# Substitutions in a nanobody designed against a NifU domain protein

The target was the NIF system FeS cluster assembly NifU C-terminal domain-containing protein from Pseudonocardiaceae.

Target sequence: MTEAPSRTRLTGMSSLEELLRQTEERIAAVEQLEQPARDTVFDLLDDIDTLHRFALGTLTQGIDRDVLDELRTTEPAVAWLLDAYGIGVDQHAAAEEALEQVLPYVHSHGGDVEVLEAADGVVRVRMSGTCSGCTASAVTLTESIETALREHVPGFSHVEAEEEPDAQPHPPPGPVPVRIERVPPS

Starting nanobody, numbered sequentially: QVQLQESGGGLVQPGGSLRLSCAASGLTFRIGDMGWFRQAPGKEREFVAMIGLDSPRTDYADSVKGRFTISRDNGKNTVYLQMDSLKPEDTAVYYCAALRGFPFLRRRPSGVYSWGQGTQVTVSS

Structure prediction before any mutation:
């Protein structure tokens, strides 16, 4: 362990977790202040956050994506910061990477899938080339796709499937979001 | 000053679905994050979900993850909460919230800059 001033480098997850816990406790103490002190402190925190958010956005745009990804993996404090400010989240790219991992399974069932849009946690996909002689539930393909998206797409909420523009004899996707195992109607 | 108006609450059977909407008006260009909180009778207001304006960042309380989906239409200044697989324990008044930006305040009621009026959701057979 390299000796350094305690405030210049966090050395591990337990040190970060303690700092985060202390911060939560200090926020709770501020919540007990009378007005206007309570709101003054929170407004100050908002101002500081706004200044840092502008700067962090600019700095991280100048950093190679691969470098950011490596730092996110190896430095817990960096991972926390990037997640807290939503930096480096490209839901469309993450969705495309996630789908690459399930494409062999989808192709083995005679289907194909591509990302149309990924925003606000919603990933829209186009499903095509479904199994014509297979009655396997769209639920199984959707479950595999949704599982991959949930594991790989930061902020993932759900997948929406869109059918091909041409009239195909395959099962029509509904207009509703595709979810794994809804509670059955009573 | 931001004004928030919720709609879409109501009575639903267990396993049912509801979609809440929150229309925001006023000066919103400085407000990034929006969220939903809920308050059950006799309980404190608790975090449900949030969505970021400037990034596709969402967060959910563990109790609703996988069942609730927050989304946003920036063109209409509207935030939605899709609630599926509803349970009796989801019964509460649901409040739309404009959130302060500081990350440590995100899940706290004290981190809410502006509250909506609330809409009742009741899940019972």
């Amino acid at each position: 362990m390299t000796e350094a001033p305690s405030r210049t480098r966090l050395t591990g997850m337990s040190s970060l977790e303690e700092l985060l816990r202390q911060t939560e406790e200090r926020i709770a103490a501020v919540e007990q202040l009378e007005q206007p002190a309570r709101d003054t402190v929170f407004d100050l925190l908002d101002d500081i956050d706004t200044l840092h958010r502008f700067a962090l956005g600019t700095l991280t745009q100048g950093i190679d994506r691969d470098v950011l990804d490596e730092l996110r993996t190896t430095e817990p404090a960096v991972a926390w910061l990037l997640d807290a400010y939503g930096i480096g989240v490209d839901q469309h790219a993450a969705a495309e990477e996630a789908l690459e991992q399930v494409l062999p399974y989808v192709h083995s069932h005679g289907g194909d899938v591509e990302v149309l849009e990924a925003a606000d946690g919603v990933v829209r996909v186009r499903m095509s080339g479904t199994c014509s002689g297979c009655t396997a539930s769209a639920v199984t393909l959707t479950e595999s796709i949704e599982t991959a998206l949930r594991e790989h797409v930061p902020g993932f909420s759900h997948v929406e499937a869109e059918e091909e523009p041409d009239a195909q004899p395959h099962p029509p996707p509904g207009p509703v979001p595709v979810r794994i195992e809804r509670v059955p109607p009573s | 000053q931001v004004q928030l108006q919720e709609s879409g609450g109501g009575l639903v059977q267990p396993g049912g679905s509801l979609r809440l909407s929150c229309a925001a008006s006023g000066l919103t260009f400085r407000i990034g994050d929006m969220g939903w909180f809920r308050q059950a009778p006799g309980k404190e207001r608790e975090f449900v979900a949030m969505i970021g304006l400037d990034s596709p960042r969402t967060d959910y309380a563990d109790s609703v993850k996988g069942r609730f989906t927050i989304s946003r239409d920036n063109g209409k200044n509207t935030v939605y909460l899709q609630m599926d697989s509803l349970k009796p324990e989801d019964t509460a008044v649901y409040y739309c919230a404009a959130l302060r930006g500081f990350p440590f305040l995100r899940r706290r009621p004290s981190g809410v800059y502006s509250w909506g009026q609330g809409t009742q959701v009741t899940v019972s057979s």

All structures and changes in binding were predicted by computation, and none was checked experimentally.

## Step 1: Leu53Tyr, Ser55Gly and Arg57Val

These CDR2 substitutions were predicted to be favorable for binding. Arg57 had lain near the target's Arg53, whereas Val57 packed against target Tyr85, plausibly replacing repulsion with a hydrophobic contact. Gly55 gave up serine's contact with target Gly86, and Tyr53, like leucine, found no lasting partner. All three were carried forward as the parent sequence.

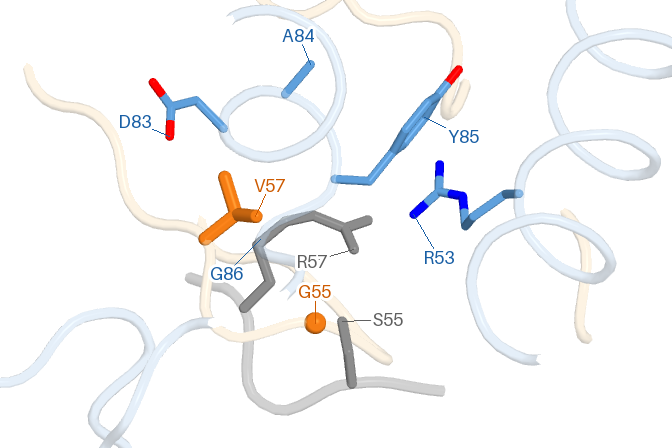
Arg57Val and Ser55Gly near target Arg53, Tyr85 and Gly86, with old side chains gray, new ones orange and target residues blue. Dashes in these pictures mark polar contacts in a single prediction; the text follows the consensus of the predictions, so the two can differ.

## Step 2: Asp33Trp, Phe104Lys and Arg106Tyr

With these substitutions, the modelled binder may well have bound far less avidly than the parent sequence. No reliable complex emerged. In CDR1, Asp33 had formed a salt bridge with target Arg53. In CDR3, Arg106 had hydrogen-bonded to the target's Ala84 backbone, and Phe104 had rested against its Leu20, Thr23, Glu24 and Trp80, a largely nonpolar patch that presumably suited lysine poorly.

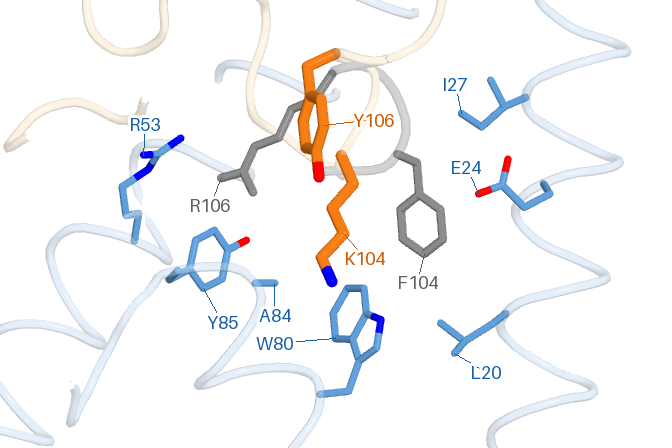
Phe104Lys and Arg106Tyr, overlaid on the parent pose, near target Leu20, Arg53 and Trp80.

## Step 3: Asp54Ser and Leu105Val

In terms of predicted binding, this pair was a large setback from the parent sequence. The contacts did not explain why: Val105 met target Ile27 and Phe42 just as leucine had, and neither residue at binder position 54 engaged the target consistently.

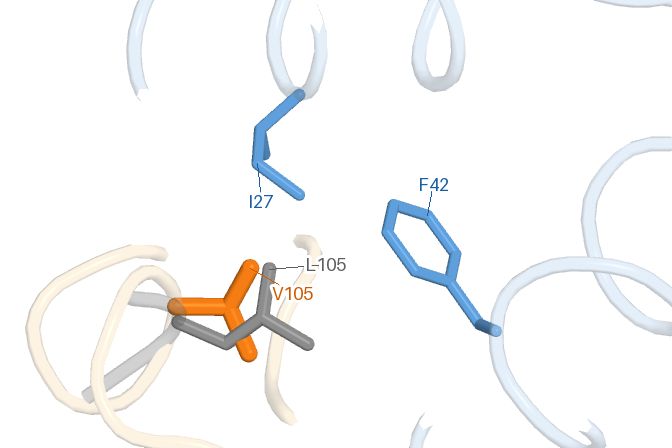
Leu105Val beside target Ile27 and Phe42.

## Step 4: Pro56Phe and Pro103Leu

The prediction for this pair was, in short, better binding. Phe56 kept proline's contacts with target Gly86, Val89 and Gln91, and its larger ring also reached Pro154 and Gly155. Leu103 stayed against target Trp80 and Tyr85, left Ala84, and made a backbone hydrogen bond to Asp49, plausibly through the amide hydrogen that proline lacks. Nearby, the binder's Phe102 gained contacts with target Ile27 and Asp46. Both substitutions entered the parent sequence.

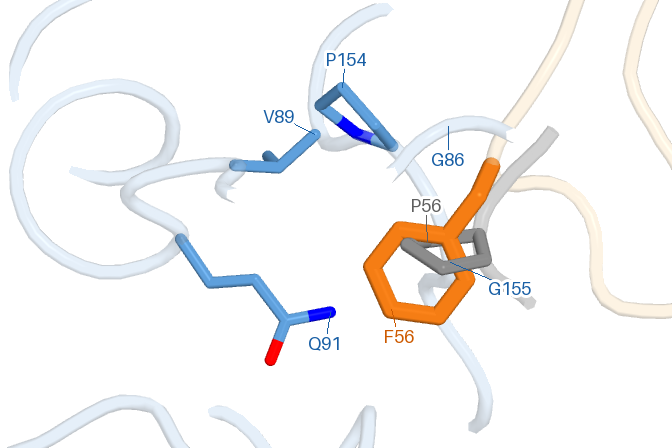
Pro56Phe among target Gly86, Val89, Gln91, Pro154 and Gly155.

## Step 5: Tyr53Pro, Phe56Pro and Leu103Pro

The computed verdict on these prolines was probably a worse binder than the parent sequence. Pro56 only grazed the target's loops, Pro103 lost the hydrogen bond to target Asp49, and the recent gains of binder Phe102 disappeared. This supported the reading of step 4, although Pro53, which lost tyrosine's faint contact with target Arg53, may have contributed.

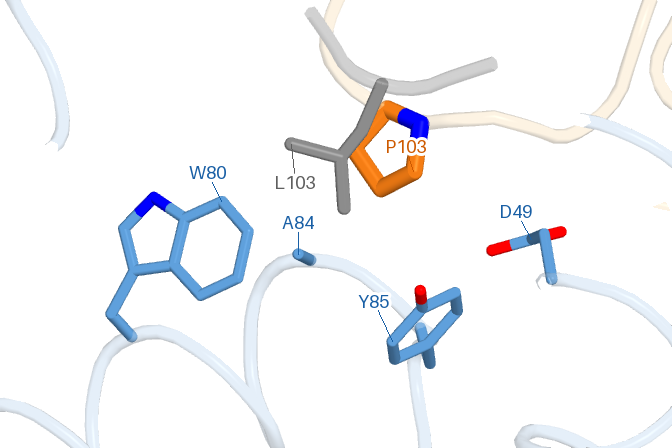
Leu103Pro near target Asp49, Trp80, Ala84 and Tyr85.

## Step 6: Phe56Trp, Leu103Ile and Ser110Thr

These substitutions were predicted to be strongly unfavorable for binding, and the variant could not be placed reliably on the target. Though conservative, they enlarged the ring at binder position 56 and added branching next to the backbone at 103 and 110, where serine had hydrogen-bonded to target Glu31. Any of these might have disturbed a close fit.

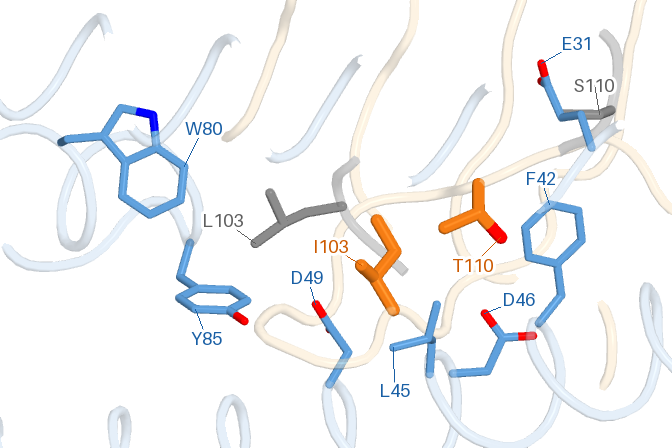
Leu103Ile and Ser110Thr, overlaid on the parent pose, near target Glu31, Trp80 and Tyr85.

## Step 7: Phe56Ile and Val57Ile

With these isoleucines, the binder was expected to bind about as avidly as before. Ile56 retained target Gly86, Val89 and Pro154 but lost Gln91 and Gly155, while Ile57 still lay against Tyr85. The binder's Tyr53 also settled against target Arg53. Both substituted sites apparently tolerated another hydrophobic shape, but the parent sequence was kept.

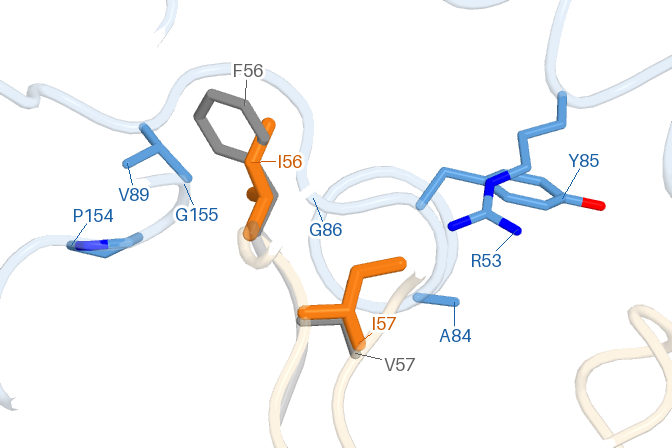
Phe56Ile and Val57Ile near target Tyr85, Val89 and Pro154.

## Step 8: Arg100Ser and Arg108Pro

For predicted binding, this CDR3 pair fell far behind the parent sequence, yielding no dependable complex. Arg100 had formed salt bridges with target Asp39, Asp43 and Asp46, and Arg108 with Glu24 and Glu31. Removing both positive charges probably left these acidic helices without their main partners, and proline may also have distorted the loop.

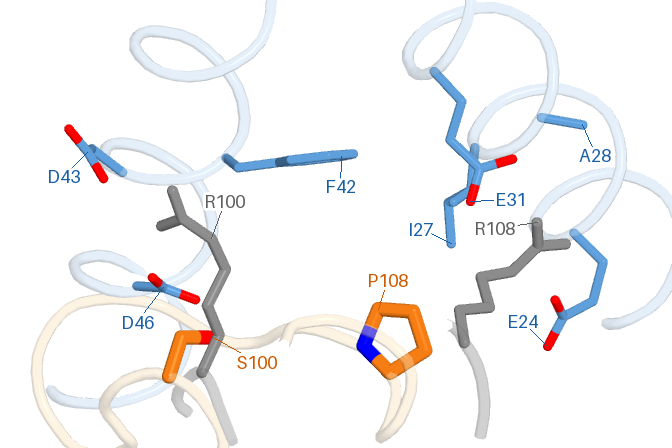
Arg100Ser and Arg108Pro, overlaid on the parent pose, near target Glu24, Glu31, Asp43 and Asp46.

## Step 9: Phe56Pro and Val57Arg

The forecast for restoring these starting residues was much worse binding than the parent sequence. Pro56 held only target Val89, and Arg57, though touching Tyr85 and Gly86, again approached the like charge of Arg53. The binder shifted, and its Leu103 lost the hydrogen bond to target Asp49. Reduced packing and renewed repulsion probably acted together.

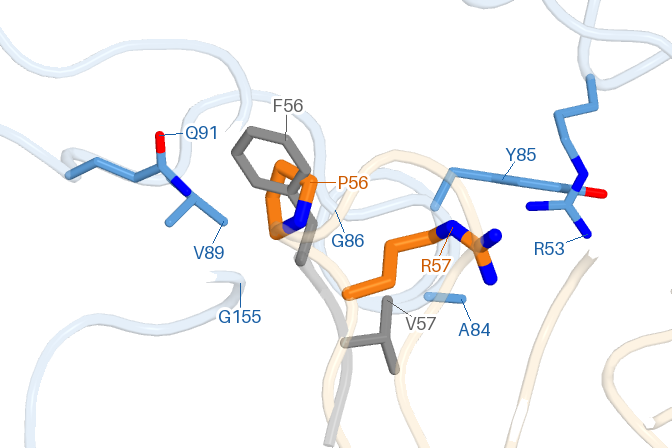
Phe56Pro and Val57Arg near target Arg53, Tyr85 and Val89.

## Step 10: Tyr53Trp and Phe102Met

This pair was assessed computationally as a probable loss in binding against the parent sequence. Trp53, like tyrosine, merely brushed target Arg53. Phe102 had covered target Ile27, Leu45, Asp46 and Asp49, but methionine packed only against Leu45, while keeping the backbone bond to Asp46. The broad ring seemed to fill this site better than a flexible chain.

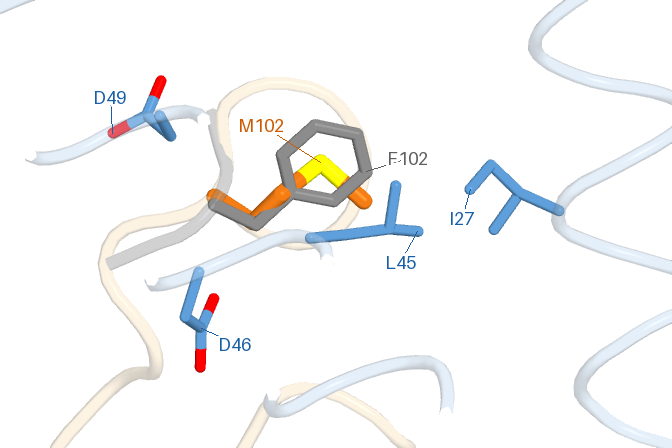
Phe102Met among target Ile27, Leu45, Asp46 and Asp49.

## Step 11: Asp54Thr, Val57Tyr and Arg108Leu

These substitutions were computed to be highly unfavorable for binding, and no trustworthy arrangement was found. Leucine could reproduce neither Arg108's salt bridges nor its hydrogen bond to the target's Glu24 backbone. That echoed step 8, although crowding by Tyr57 or the loss of Asp54, also replaced in step 3, could have mattered.

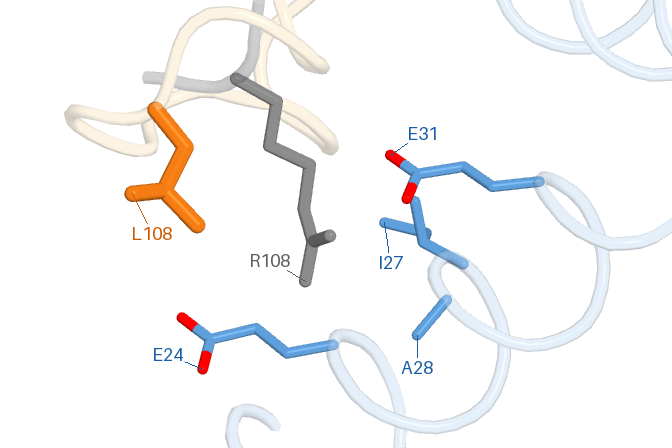
Arg108Leu near target Glu24, Ile27, Ala28 and Glu31.

## Step 12: Gly32Leu and Gly101Ser

With this pair, the modelled binder may well have bound more avidly than the parent sequence. Ser101 kept glycine's backbone bond to target Arg53 and added one to Asp46, while its hydroxyl bonded to Thr50 and the Asp46 backbone. Position 32 in CDR1 made no persistent contact before or after, so serine was the likelier contributor, though it was never tested alone. Both were carried forward.

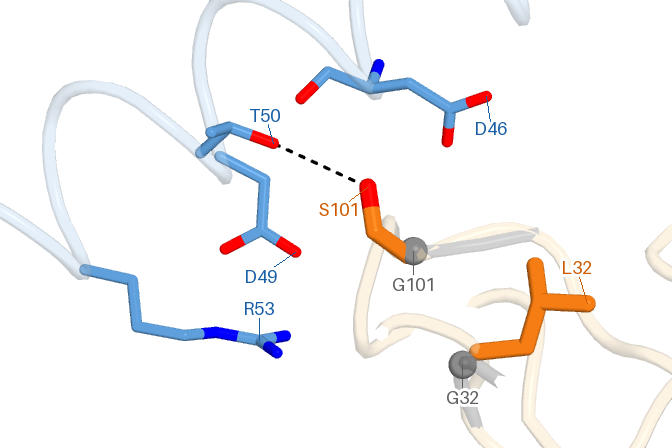
Gly101Ser and Gly32Leu, with target Asp46, Asp49, Thr50 and Arg53.

## Step 13: Arg100Lys and Ser101Val

In predicted binding, this pair was a long way back from the new parent sequence. Lys100 kept the charge but only skimmed the target's aspartates, suggesting that arginine's reach and forked tip mattered. Val101 retained the backbone bonds but lacked the hydroxyl that had engaged target Thr50. The binder moved, and its Tyr113 lost a hydrogen bond to target Asp46.

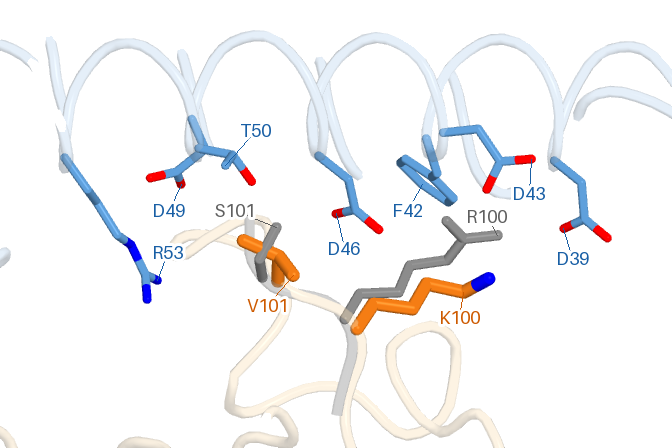
Ser101Val and Arg100Lys near target Asp39, Asp43, Asp46 and Thr50.

## Step 14: Arg100Trp, Leu103Ile and Ser110Asn

Briefly, these substitutions were expected to bind far worse than the parent sequence. Trp100 packed against target Asp39, Phe42 and Asp46 and hydrogen-bonded to Asp43, but apparently could not make up for the salt bridges. Asn110 lost the hydrogen bond to target Glu31, while Ile103 kept leucine's packing partners.

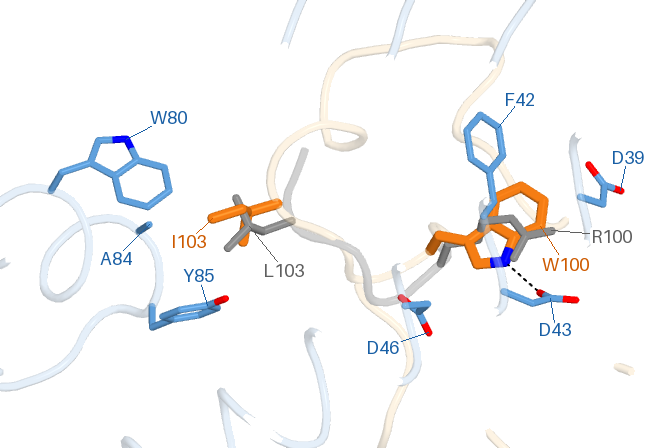
Arg100Trp and Leu103Ile near target Asp43, Asp46, Trp80 and Tyr85.

## Step 15: Phe56Val and Leu105Met

The computed assessment of this pair was probably a weaker binder than the parent sequence. Met105 touched target Phe42 as leucine had, but Val56 no longer reached Val89 or Gln91. Since isoleucine had held target Val89 in step 7, valine was perhaps too small.

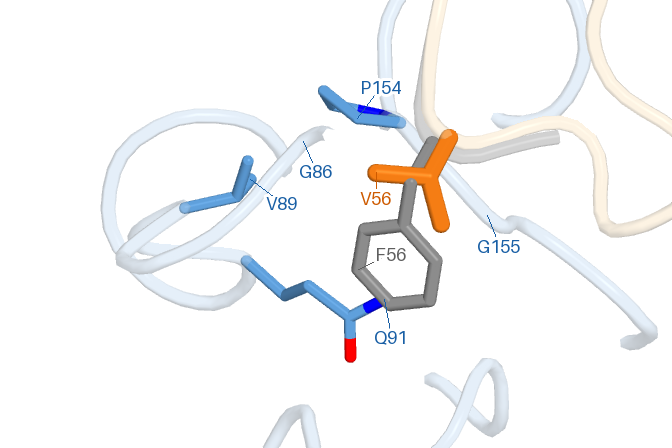
Phe56Val near target Gly86, Val89, Gln91, Pro154 and Gly155.

## The final design and the target's preferences

The best design, from step 12, was predicted to bind far better than the start. It carried Gly32Leu, Leu53Tyr, Ser55Gly, Pro56Phe, Arg57Val, Gly101Ser and Pro103Leu.

Final sequence: QVQLQESGGGLVQPGGSLRLSCAASGLTFRILDMGWFRQAPGKEREFVAMIGYDGFVTDYADSVKGRFTISRDNGKNTVYLQMDSLKPEDTAVYYCAALRSFLFLRRRPSGVYSWGQGTQVTVSS

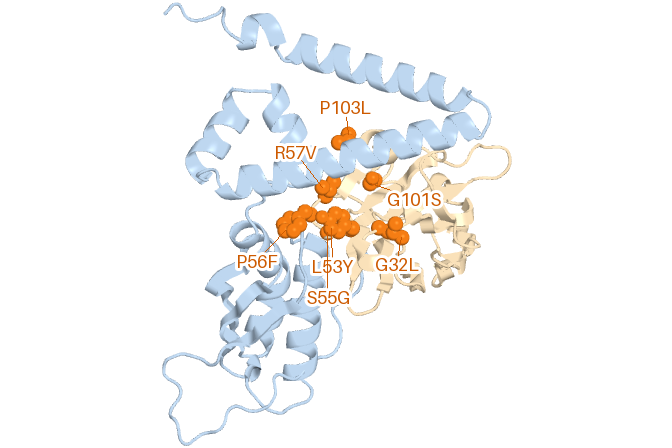
The final complex, with the target pale blue, the binder pale orange and side chains differing from the start as orange spheres.

The predictions favored a CDR3 with arginines at 100 and 108 facing the target's acidic helices, and serines at 101 and 110 bonding to target Thr50 and Glu31. Between them, Phe102, Leu103, Phe104 and Leu105 covered the target's nonpolar surface around Ile27, Phe42, Leu45, Trp80 and Tyr85. In CDR2, the preference was for phenylalanine or isoleucine at 56, reaching target Val89, and valine or isoleucine at 57, against Tyr85. The binder's Asp33 paired with target Arg53, and its unvaried framework met target Arg150 and Glu151.

Because substitutions were always combined, individual effects remained inferences. On that footing, the predictions argued against replacing Arg100 or Arg108, even with lysine at 100, placing a charge at 104, putting arginine at 57, or using proline at 56 or 103.